# Designing a minibinder against 7,8-dihydroneopterin aldolase

The target is 7,8-dihydroneopterin aldolase, a folate-pathway enzyme, from Bacteroidales.

Target sequence: MKSYIFLDRICFFAHHGVGEQETLAGNEFTVSLRLQVNIAPAMQTDDVADTVSYADVYEAVKAEMEVPSKLLEHVGGRIVKRLFGDFPQIENIELKLSKRNPPMGADIEAAGIEICISREATAIAT

Starting binder, 75 residues: GKRKVRLRSPDGRDVELEIDEDLSPEELRKLIRKYRRKLNFHLNSPPSTEEIQEYFIEMVKKLLSVAEEILKKKQ

This is the structural model for those sequences.
Amino acid sequence: MKSYIFLDRICFFAHHGVGEQETLAGNEFTVSLRLQVNIAPAMQTDDVADTVSYADVYEAVKAEMEVPSKLLEHVGGRIVKRLFGDFPQIENIELKLSKRNPPMGADIEAAGIEICISREATAIAT
Amino acid sequence: GKRKVRLRSPDGRDVELEIDEDLSPEELRKLIRKYRRKLNFHLNSPPSTEEIQEYFIEMVKKLLSVAEEILKKKQ
Repeated sequence: MKSYIFLDRICFFAHHGVGEQETLAGNEFTVSLRLQVNIAPAMQTDDVADTVSYADVYEAVKAEMEVPSKLLEHVGGRIVKRLFGDFPQIENIELKLSKRNPPMGADIEAAGIEICISREATAIAT
Repeated sequence: GKRKVRLRSPDGRDVELEIDEDLSPEELRKLIRKYRRKLNFHLNSPPSTEEIQEYFIEMVKKLLSVAEEILKKKQ
């Protein structure tokens, strides 16, 4: 059995960006996560200790989103590192991180990154 | 010089933005067209909350108004 926990389209107002005016103004960012976690224990026990709490994941993501970075790649890297560190049960992370059309910058609807990474791949890359 | 636009962000920060008064009339016309497109975008593709939408609309409206005012002074 493969199993996943997901958080879909978590919205944050944050100040990530390269441009001075963009960073000052702030923007809406969206985080979507798909986490490979073996949930079979919790299926039997009905105990949150036997799975990964999506509420705890949300708070970890929120904490990283509150710290500005220039690049979405850097923010995404911090989120991945934080989640693997805080939640040993996570085997694989799929992350989509996007920003809404900036009020001052490029004339686009949205721009973003997608990361698909296993715990083992993170250890090798570091 | 720089013309200032002041706002309060949804997360409670005081925000100050600028438009360069020394932009050419052609540069200002391009900027005005861009702000009109962005205004239309925020009206028709709202963000997650009304508070954020109102912030973006106010921001773009203020910037558009200042850019138009600067352009009028150069004509």

The target's site combines strand residues (Phe13, Glu28, Arg100), a helical patch (Gln21, Leu24, Ala25) and loops carrying His15 and Asn101 through Glu109. Every structure and binding effect here comes from computation, not measurement.

Each candidate makes substitutions in the binder and is compared with the baseline, the best design so far.

## Leu17 to Ile, Lys34 to Arg, Phe41 to Tyr

Strand residue Leu17 touches target Gln21. In the first helix, Lys34 hydrogen-bonds to target Gly105's backbone and Phe41 lies against target Arg100, Asn101 and Glu109. How do these conservative substitutions fare?

Prediction: They are predicted to be tolerated, without gain, so the baseline stays. Tyr41 keeps the same partners, probably because the ring survives, while Ile17 and Arg34 shift to target Met104.

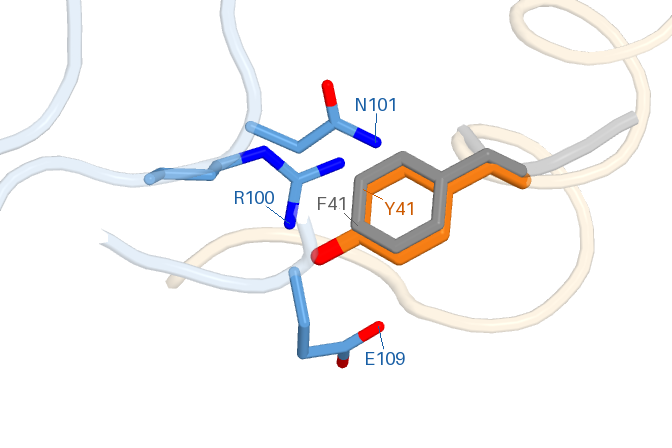
Phe41 to Tyr, with the old side chain gray, the new one orange and target Arg100, Asn101 and Glu109 blue. Dashes in these pictures mark polar contacts in a single prediction; the text follows the consensus of the predictions, so the two can differ.

## Pro10 to Asp, Ser45 to Thr, Pro47 to Phe

In the binder's loops, Pro10 rests on target Phe13, Ser45's backbone hydrogen-bonds to target Arg100, and Pro47 leans on that arginine. What follows from changing all three?

Prediction: The candidate is a much poorer predicted binder, with no reliable placement. Removing both prolines may loosen the loops.

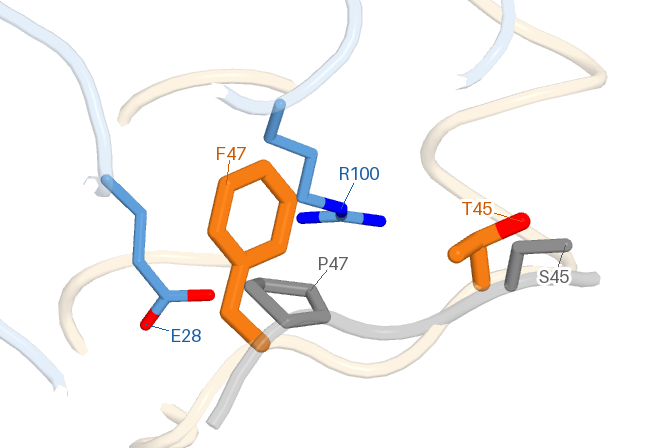
Pro47 to Phe and Ser45 to Thr, with target Glu28 and Arg100.

## Arg13 to Lys

Arg13, on the second strand, lies against target His15 and hydrogen-bonds to it. What does lysine do here?

Prediction: The swap is predicted to be neutral and is not kept. Lys13 retains the packing without the hydrogen bond, which therefore seems dispensable.

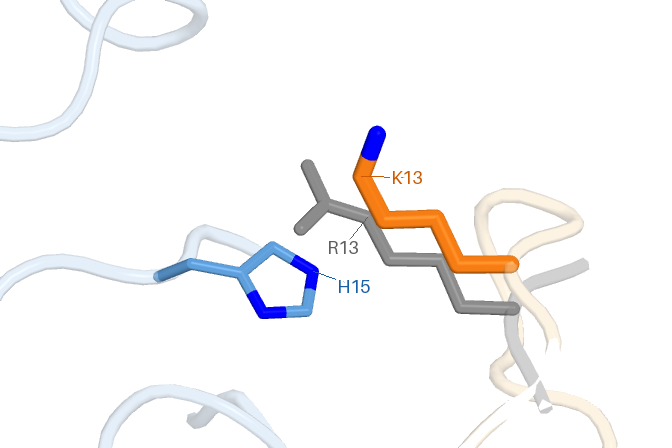
Arg13 to Lys, with target His15.

## Glu18 to Gln, Phe41 to Glu, Phe56 to Leu

Glu18's backbone bonds to target Gln21, Phe41 covers target Arg100, Asn101 and Glu109, and Phe56, in the second helix, contacts target Phe13, Asn27 and Pro103. How does this trio compare?

Prediction: It is predicted to be tolerated, leaving the baseline in place. Gln18 keeps the backbone bond, Glu41 hydrogen-bonds to target Asn101, and Leu56 only grazes the target. Opposing effects could be cancelling.

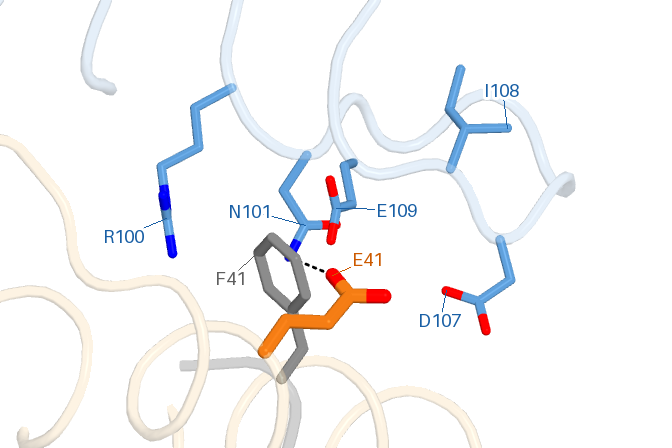
Phe41 to Glu, with target Arg100, Asn101 and Glu109.

## Asp11 to Glu, Arg37 to Ile, Tyr55 to Phe

Loop residue Asp11 contacts target Phe13 and His15. On the helices, Arg37 forms a salt bridge with target Asp107, and Tyr55 touches target Phe13 and hydrogen-bonds to target Ala25's backbone. What is their combined effect?

Prediction: This is a poorer predicted binder. Glu11 keeps its partners, but Ile37 loses the salt bridge and Phe55, lacking a hydroxyl, loses the hydrogen bond. Either loss could contribute.

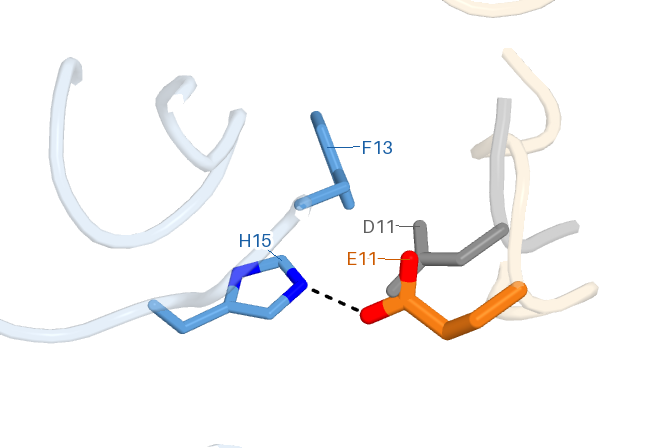
Asp11 to Glu, with target Phe13 and His15.

## Val15 to Trp, Thr49 to Arg, Tyr55 to Gln

Strand residue Val15 meets target Leu24, loop residue Thr49 brushes target Glu28, and Tyr55 engages target Phe13 and Ala25. How does the interface respond?

Prediction: The set is predicted to be severely damaging, and no dependable complex emerges. Tryptophan may crowd the helical patch, while glutamine removes an aromatic partner for target Phe13.

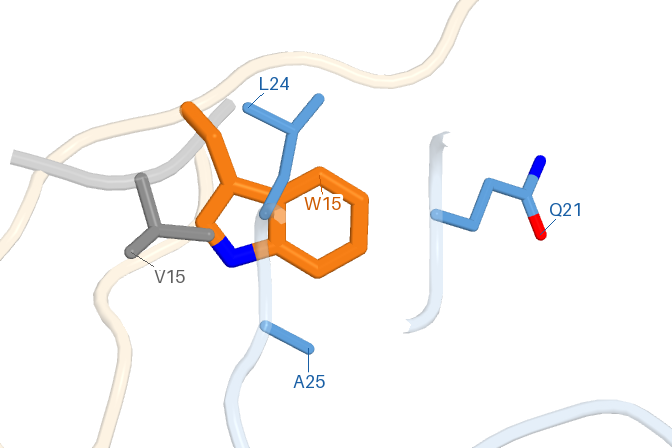
Val15 to Trp, with target Gln21, Leu24 and Ala25.

## Pro10 to Asp, Leu17 to Gln, Phe41 to Ile

These nonpolar residues contact target Phe13, Gln21 and the Arg100 region, respectively. What happens when they change together?

Prediction: The result is a far poorer predicted binder whose position is uncertain. Asp10 again features in a steep decline, though it is never tested alone.

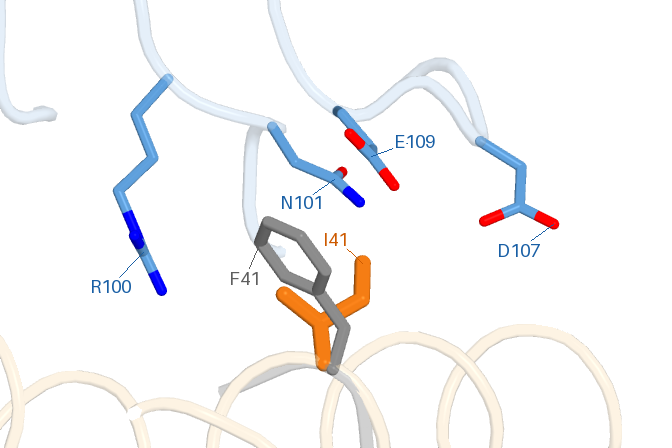
Phe41 to Ile, overlaid on the baseline pose, with target Arg100, Asn101 and Glu109.

## Tyr35 to Trp

Tyr35, in the first helix, only skims target Pro103 and Met104. Does a larger ring matter?

Prediction: It is predicted to make little difference and is not adopted. Trp35 hydrogen-bonds to target Pro103's backbone, but this peripheral contact apparently adds little.

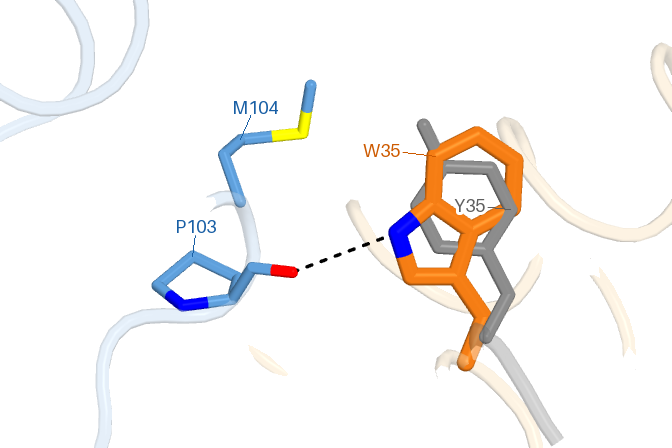
Tyr35 to Trp, with target Pro103 and Met104.

## Ser48 to Asp

Loop residue Ser48 touches target Cys11 and hydrogen-bonds to target Glu28 through both backbone and side chain. How does a negative charge fare?

Prediction: Aspartate is predicted to be damaging. It gains a salt bridge with target Arg9 but loses the side-chain bond to target Glu28, whose nearby like charge probably repels it.

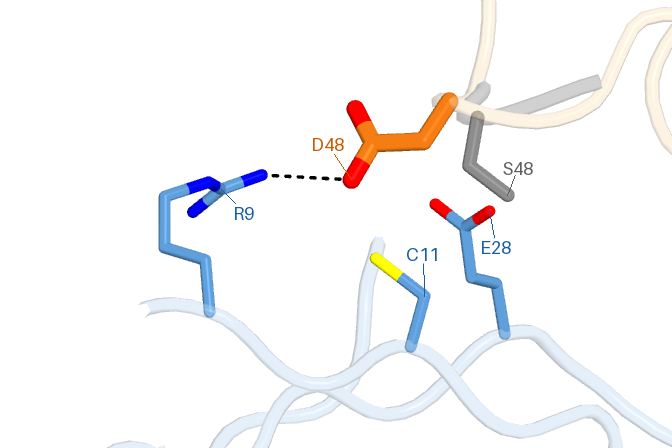
Ser48 to Asp, with target Arg9, Cys11 and Glu28.

## Pro10 to Ile, Arg37 to Leu, Met59 to Asp

Pro10 contacts target Phe13, Arg37 pairs with target Asp107, and Met59, in the second helix, touches target Ala25 and Pro103. Where does this candidate land?

Prediction: It is a much poorer predicted binder, without a trustworthy pose. Placing aspartate against a nonpolar patch is one plausible cause.

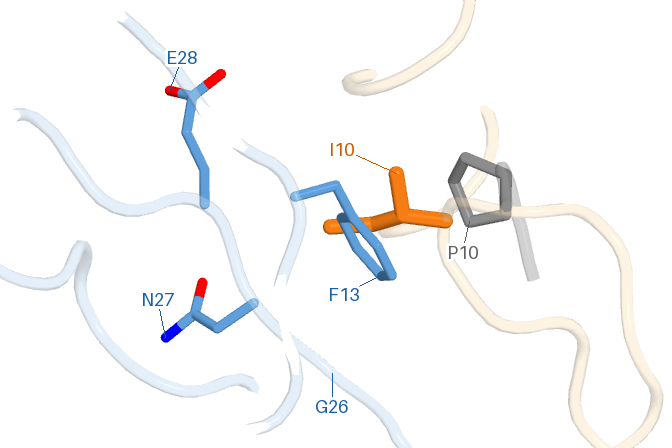
Pro10 to Ile, overlaid on the baseline pose, with target Phe13 and Glu28.

## Ser9 to Ile, Ser45 to Gln, Pro46 to Tyr

Ser9, on the first strand, touches target Phe13. Ser45's backbone bonds to target Arg100, which neighboring Pro46 just brushes. What do larger side chains do?

Prediction: Together they are predicted to be damaging. Ile9 still meets target Phe13, but binder Asp11 loses its contacts and Gln45 loses the backbone bond, suggesting that both loops shift.

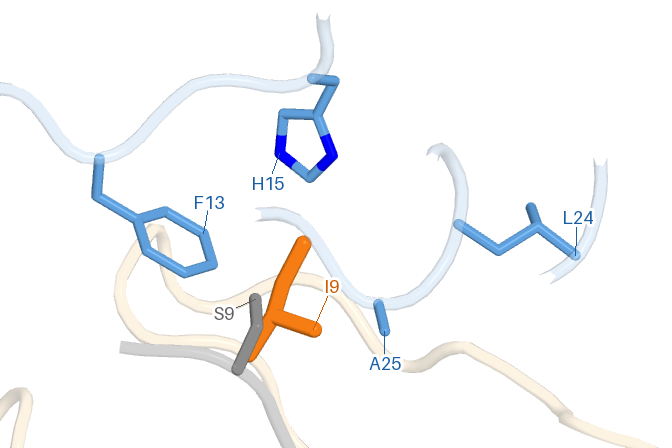
Ser9 to Ile, with target Phe13 and His15.

## Phe56 to Leu

Phe56 sits against target Phe13, Asn27 and Pro103. What does leucine do by itself?

Prediction: The candidate is a better predicted binder and becomes the baseline. Leu56 makes only glancing contact with target Arg100, while binder Phe41 gains target Asp107 and Ile108, and binder Leu17 gains target Ala25. The smaller side chain may let the binder settle differently.

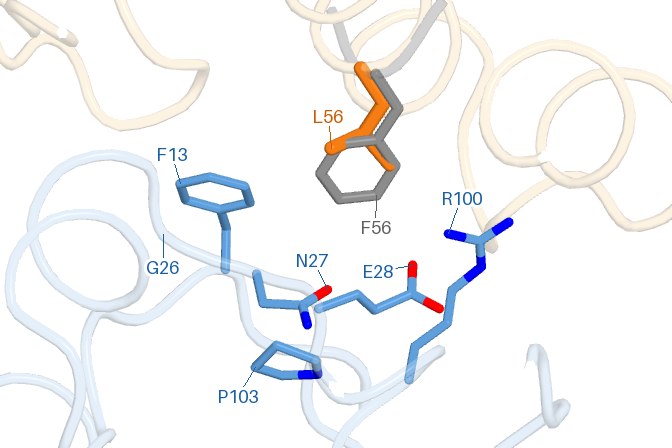
Phe56 to Leu, with target Phe13, Asn27, Arg100 and Pro103.

## Leu17 to Tyr, Pro47 to Trp, Ser48 to Phe

Leu17 contacts target Gln21 and Ala25, Pro47 rests on target Arg100, and Ser48 bonds to target Glu28. How do three aromatics fare?

Prediction: They are predicted to be highly damaging, leaving the binding mode unresolved. The loop may lack room for two rings, and Phe48 cannot replace serine's hydroxyl.

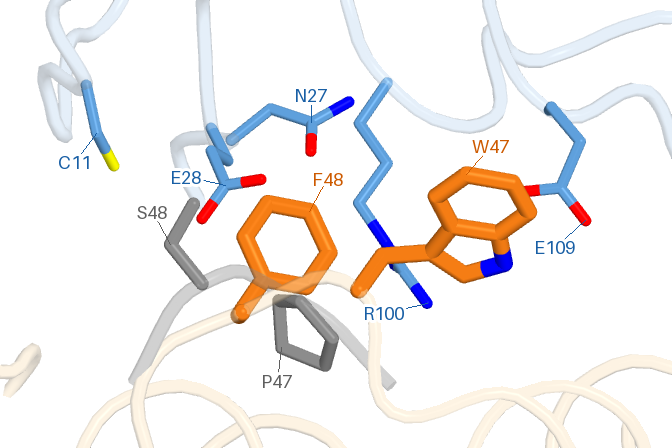
Pro47 to Trp and Ser48 to Phe, overlaid on the baseline pose, with target Cys11, Glu28 and Arg100.

## Leu56 to Ile

Leu56 scarcely reaches target Arg100. Does its isomer behave differently?

Prediction: Isoleucine gives a poorer predicted binder. It touches target Pro103, as phenylalanine does, while binder Phe41 loses target Arg100, Asp107 and Ile108. Side-chain shape may govern how the helices sit, and isoleucine also suits helices less well.

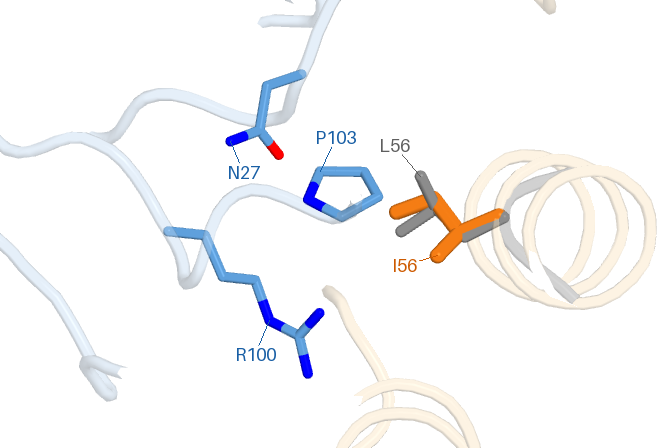
Leu56 to Ile, with target Asn27, Arg100 and Pro103.

## Pro10 to Gln, Pro47 to Trp, Tyr55 to Ile

Pro10 and Tyr55 both contact target Phe13, and Pro47 meets target Arg100. What comes of replacing them?

Prediction: This is a far poorer predicted binder that cannot be placed with confidence. Disturbing two partners of target Phe13 may contribute.

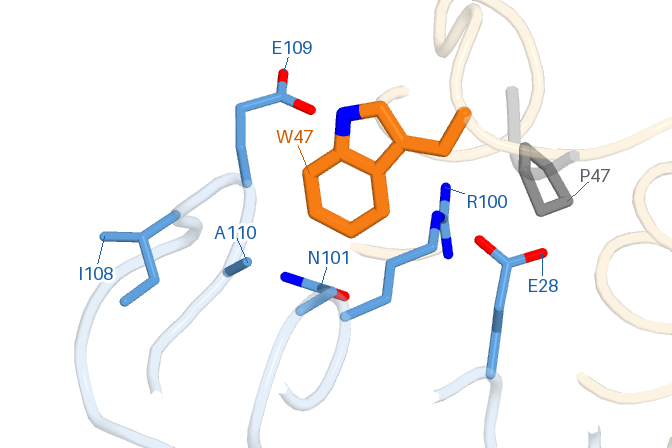
Pro47 to Trp, overlaid on the baseline pose, with target Glu28, Arg100 and Glu109.

## Leu17 to Ile, Phe41 to Trp, Leu56 to Pro

Leu17 touches target Gln21 and Ala25, Phe41 spans target Arg100, Asn101 and Asp107 through Glu109, and Leu56 grazes target Arg100. What is the effect?

Prediction: The combination is predicted to be very damaging. The binder docks differently, with Trp41 at target Phe13 and Glu28. Proline may distort the second helix.

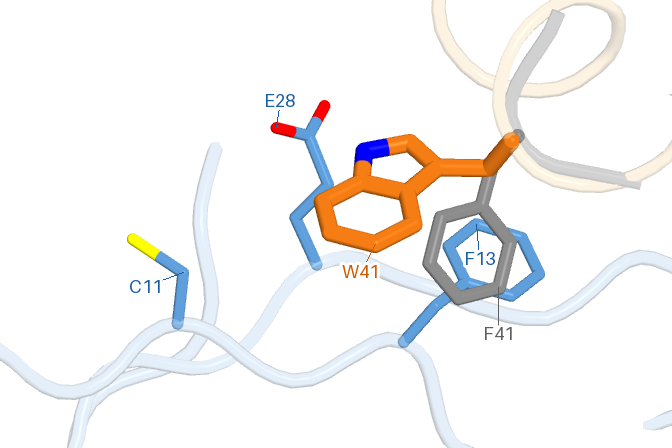
Phe41 to Trp, with the old binder overlaid on the new pose, beside target Cys11, Phe13 and Glu28.

## Ser9 to Glu, Asp11 to Gln, Ser45 to Leu

Ser9 and Asp11 touch target Phe13, Asp11 bonds to target His15, and Ser45 now bonds to both target Arg100 and Glu109. How does this candidate compare?

Prediction: It is a much poorer predicted binder. Glu9 takes over the bond to target His15 and Gln11 bonds to target Phe13's backbone, but Leu45 loses both hydrogen bonds. A nonpolar group beside target Glu109 may be costly.

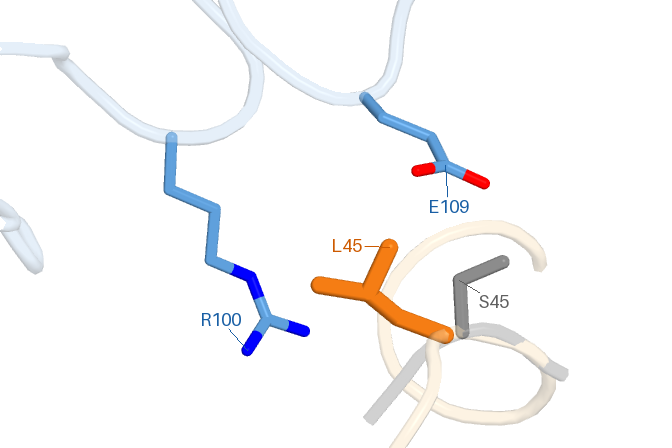
Ser45 to Leu, with target Arg100 and Glu109.

## Ser9 to Thr, Arg37 to Tyr, Ser45 to Arg

Ser9 contacts target Phe13, Arg37 now hardly reaches target Asp107, and Ser45 bonds to target Arg100 and Glu109. What does this set do?

Prediction: It is predicted to be advantageous, and all three substitutions enter the baseline. Thr9 keeps its contact, and Tyr37 hydrogen-bonds to target Asn101 and Asp107. Arg45 retains the backbone bond and adds salt bridges with target Asp107 and Glu109. Charge complementarity probably helps, though no substitution is isolated.

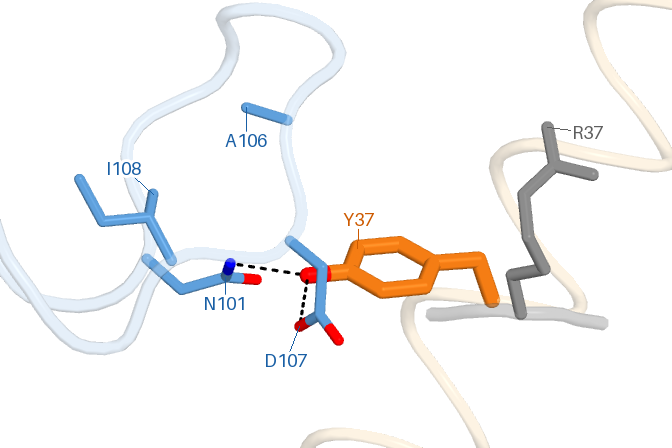
Arg37 to Tyr, with target Asn101 and Asp107.

## Pro47 to Ser

Pro47 leans on target Arg100. How does a small polar residue compare?

Prediction: Serine is predicted to be damaging, so proline stays. Ser47 hydrogen-bonds to target Glu28 and Arg100, but binder His42 loses its bond to that arginine. Proline's rigidity may matter more than the added bonds.

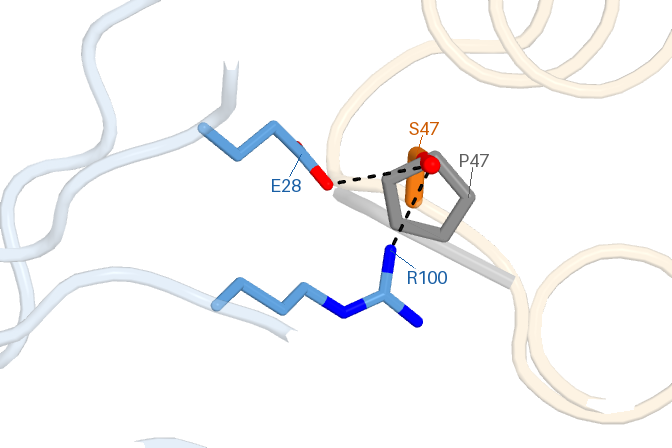
Pro47 to Ser, with target Glu28 and Arg100.

## The resulting design

The best design carries Ser9 to Thr, Arg37 to Tyr, Ser45 to Arg and Phe56 to Leu. It is a far better predicted binder than the start, with a confidently modelled interface.

Final sequence: GKRKVRLRTPDGRDVELEIDEDLSPEELRKLIRKYRYKLNFHLNRPPSTEEIQEYLIEMVKKLLSVAEEILKKKQ

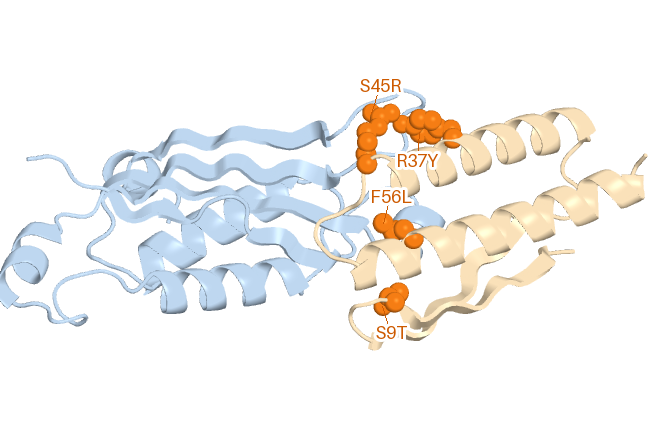
The final complex, with the target pale blue, the binder pale orange and substituted side chains as orange spheres.

## What does this target want from a binder?

The predictions favor surrounding target Phe13 with binder Thr9, Pro10, Ile52 and Tyr55, with Asp11 bonding to target His15. Nonpolar binder Val15, Leu17 and Met59 cover target Leu24 and Ala25.

Around target Asn101, Asp107 and Glu109, they favor a hydrogen-bonding aromatic at binder position 37 and a positive charge at 45, supported only as a set with Thr9. Binder Phe41, His42 and a rigid Pro47 hold target Arg100, while Ser48's small hydroxyl suits target Glu28. At binder position 56, leucine is preferred to phenylalanine or isoleucine.

The clearest things to avoid are aspartate at binder position 48 and serine at 47. Replacing binder Pro10 or Tyr55, putting bulky rings at 47 and 48, or introducing proline at 56 also looks unfavorable in the predictions, although these changes appear only in combinations.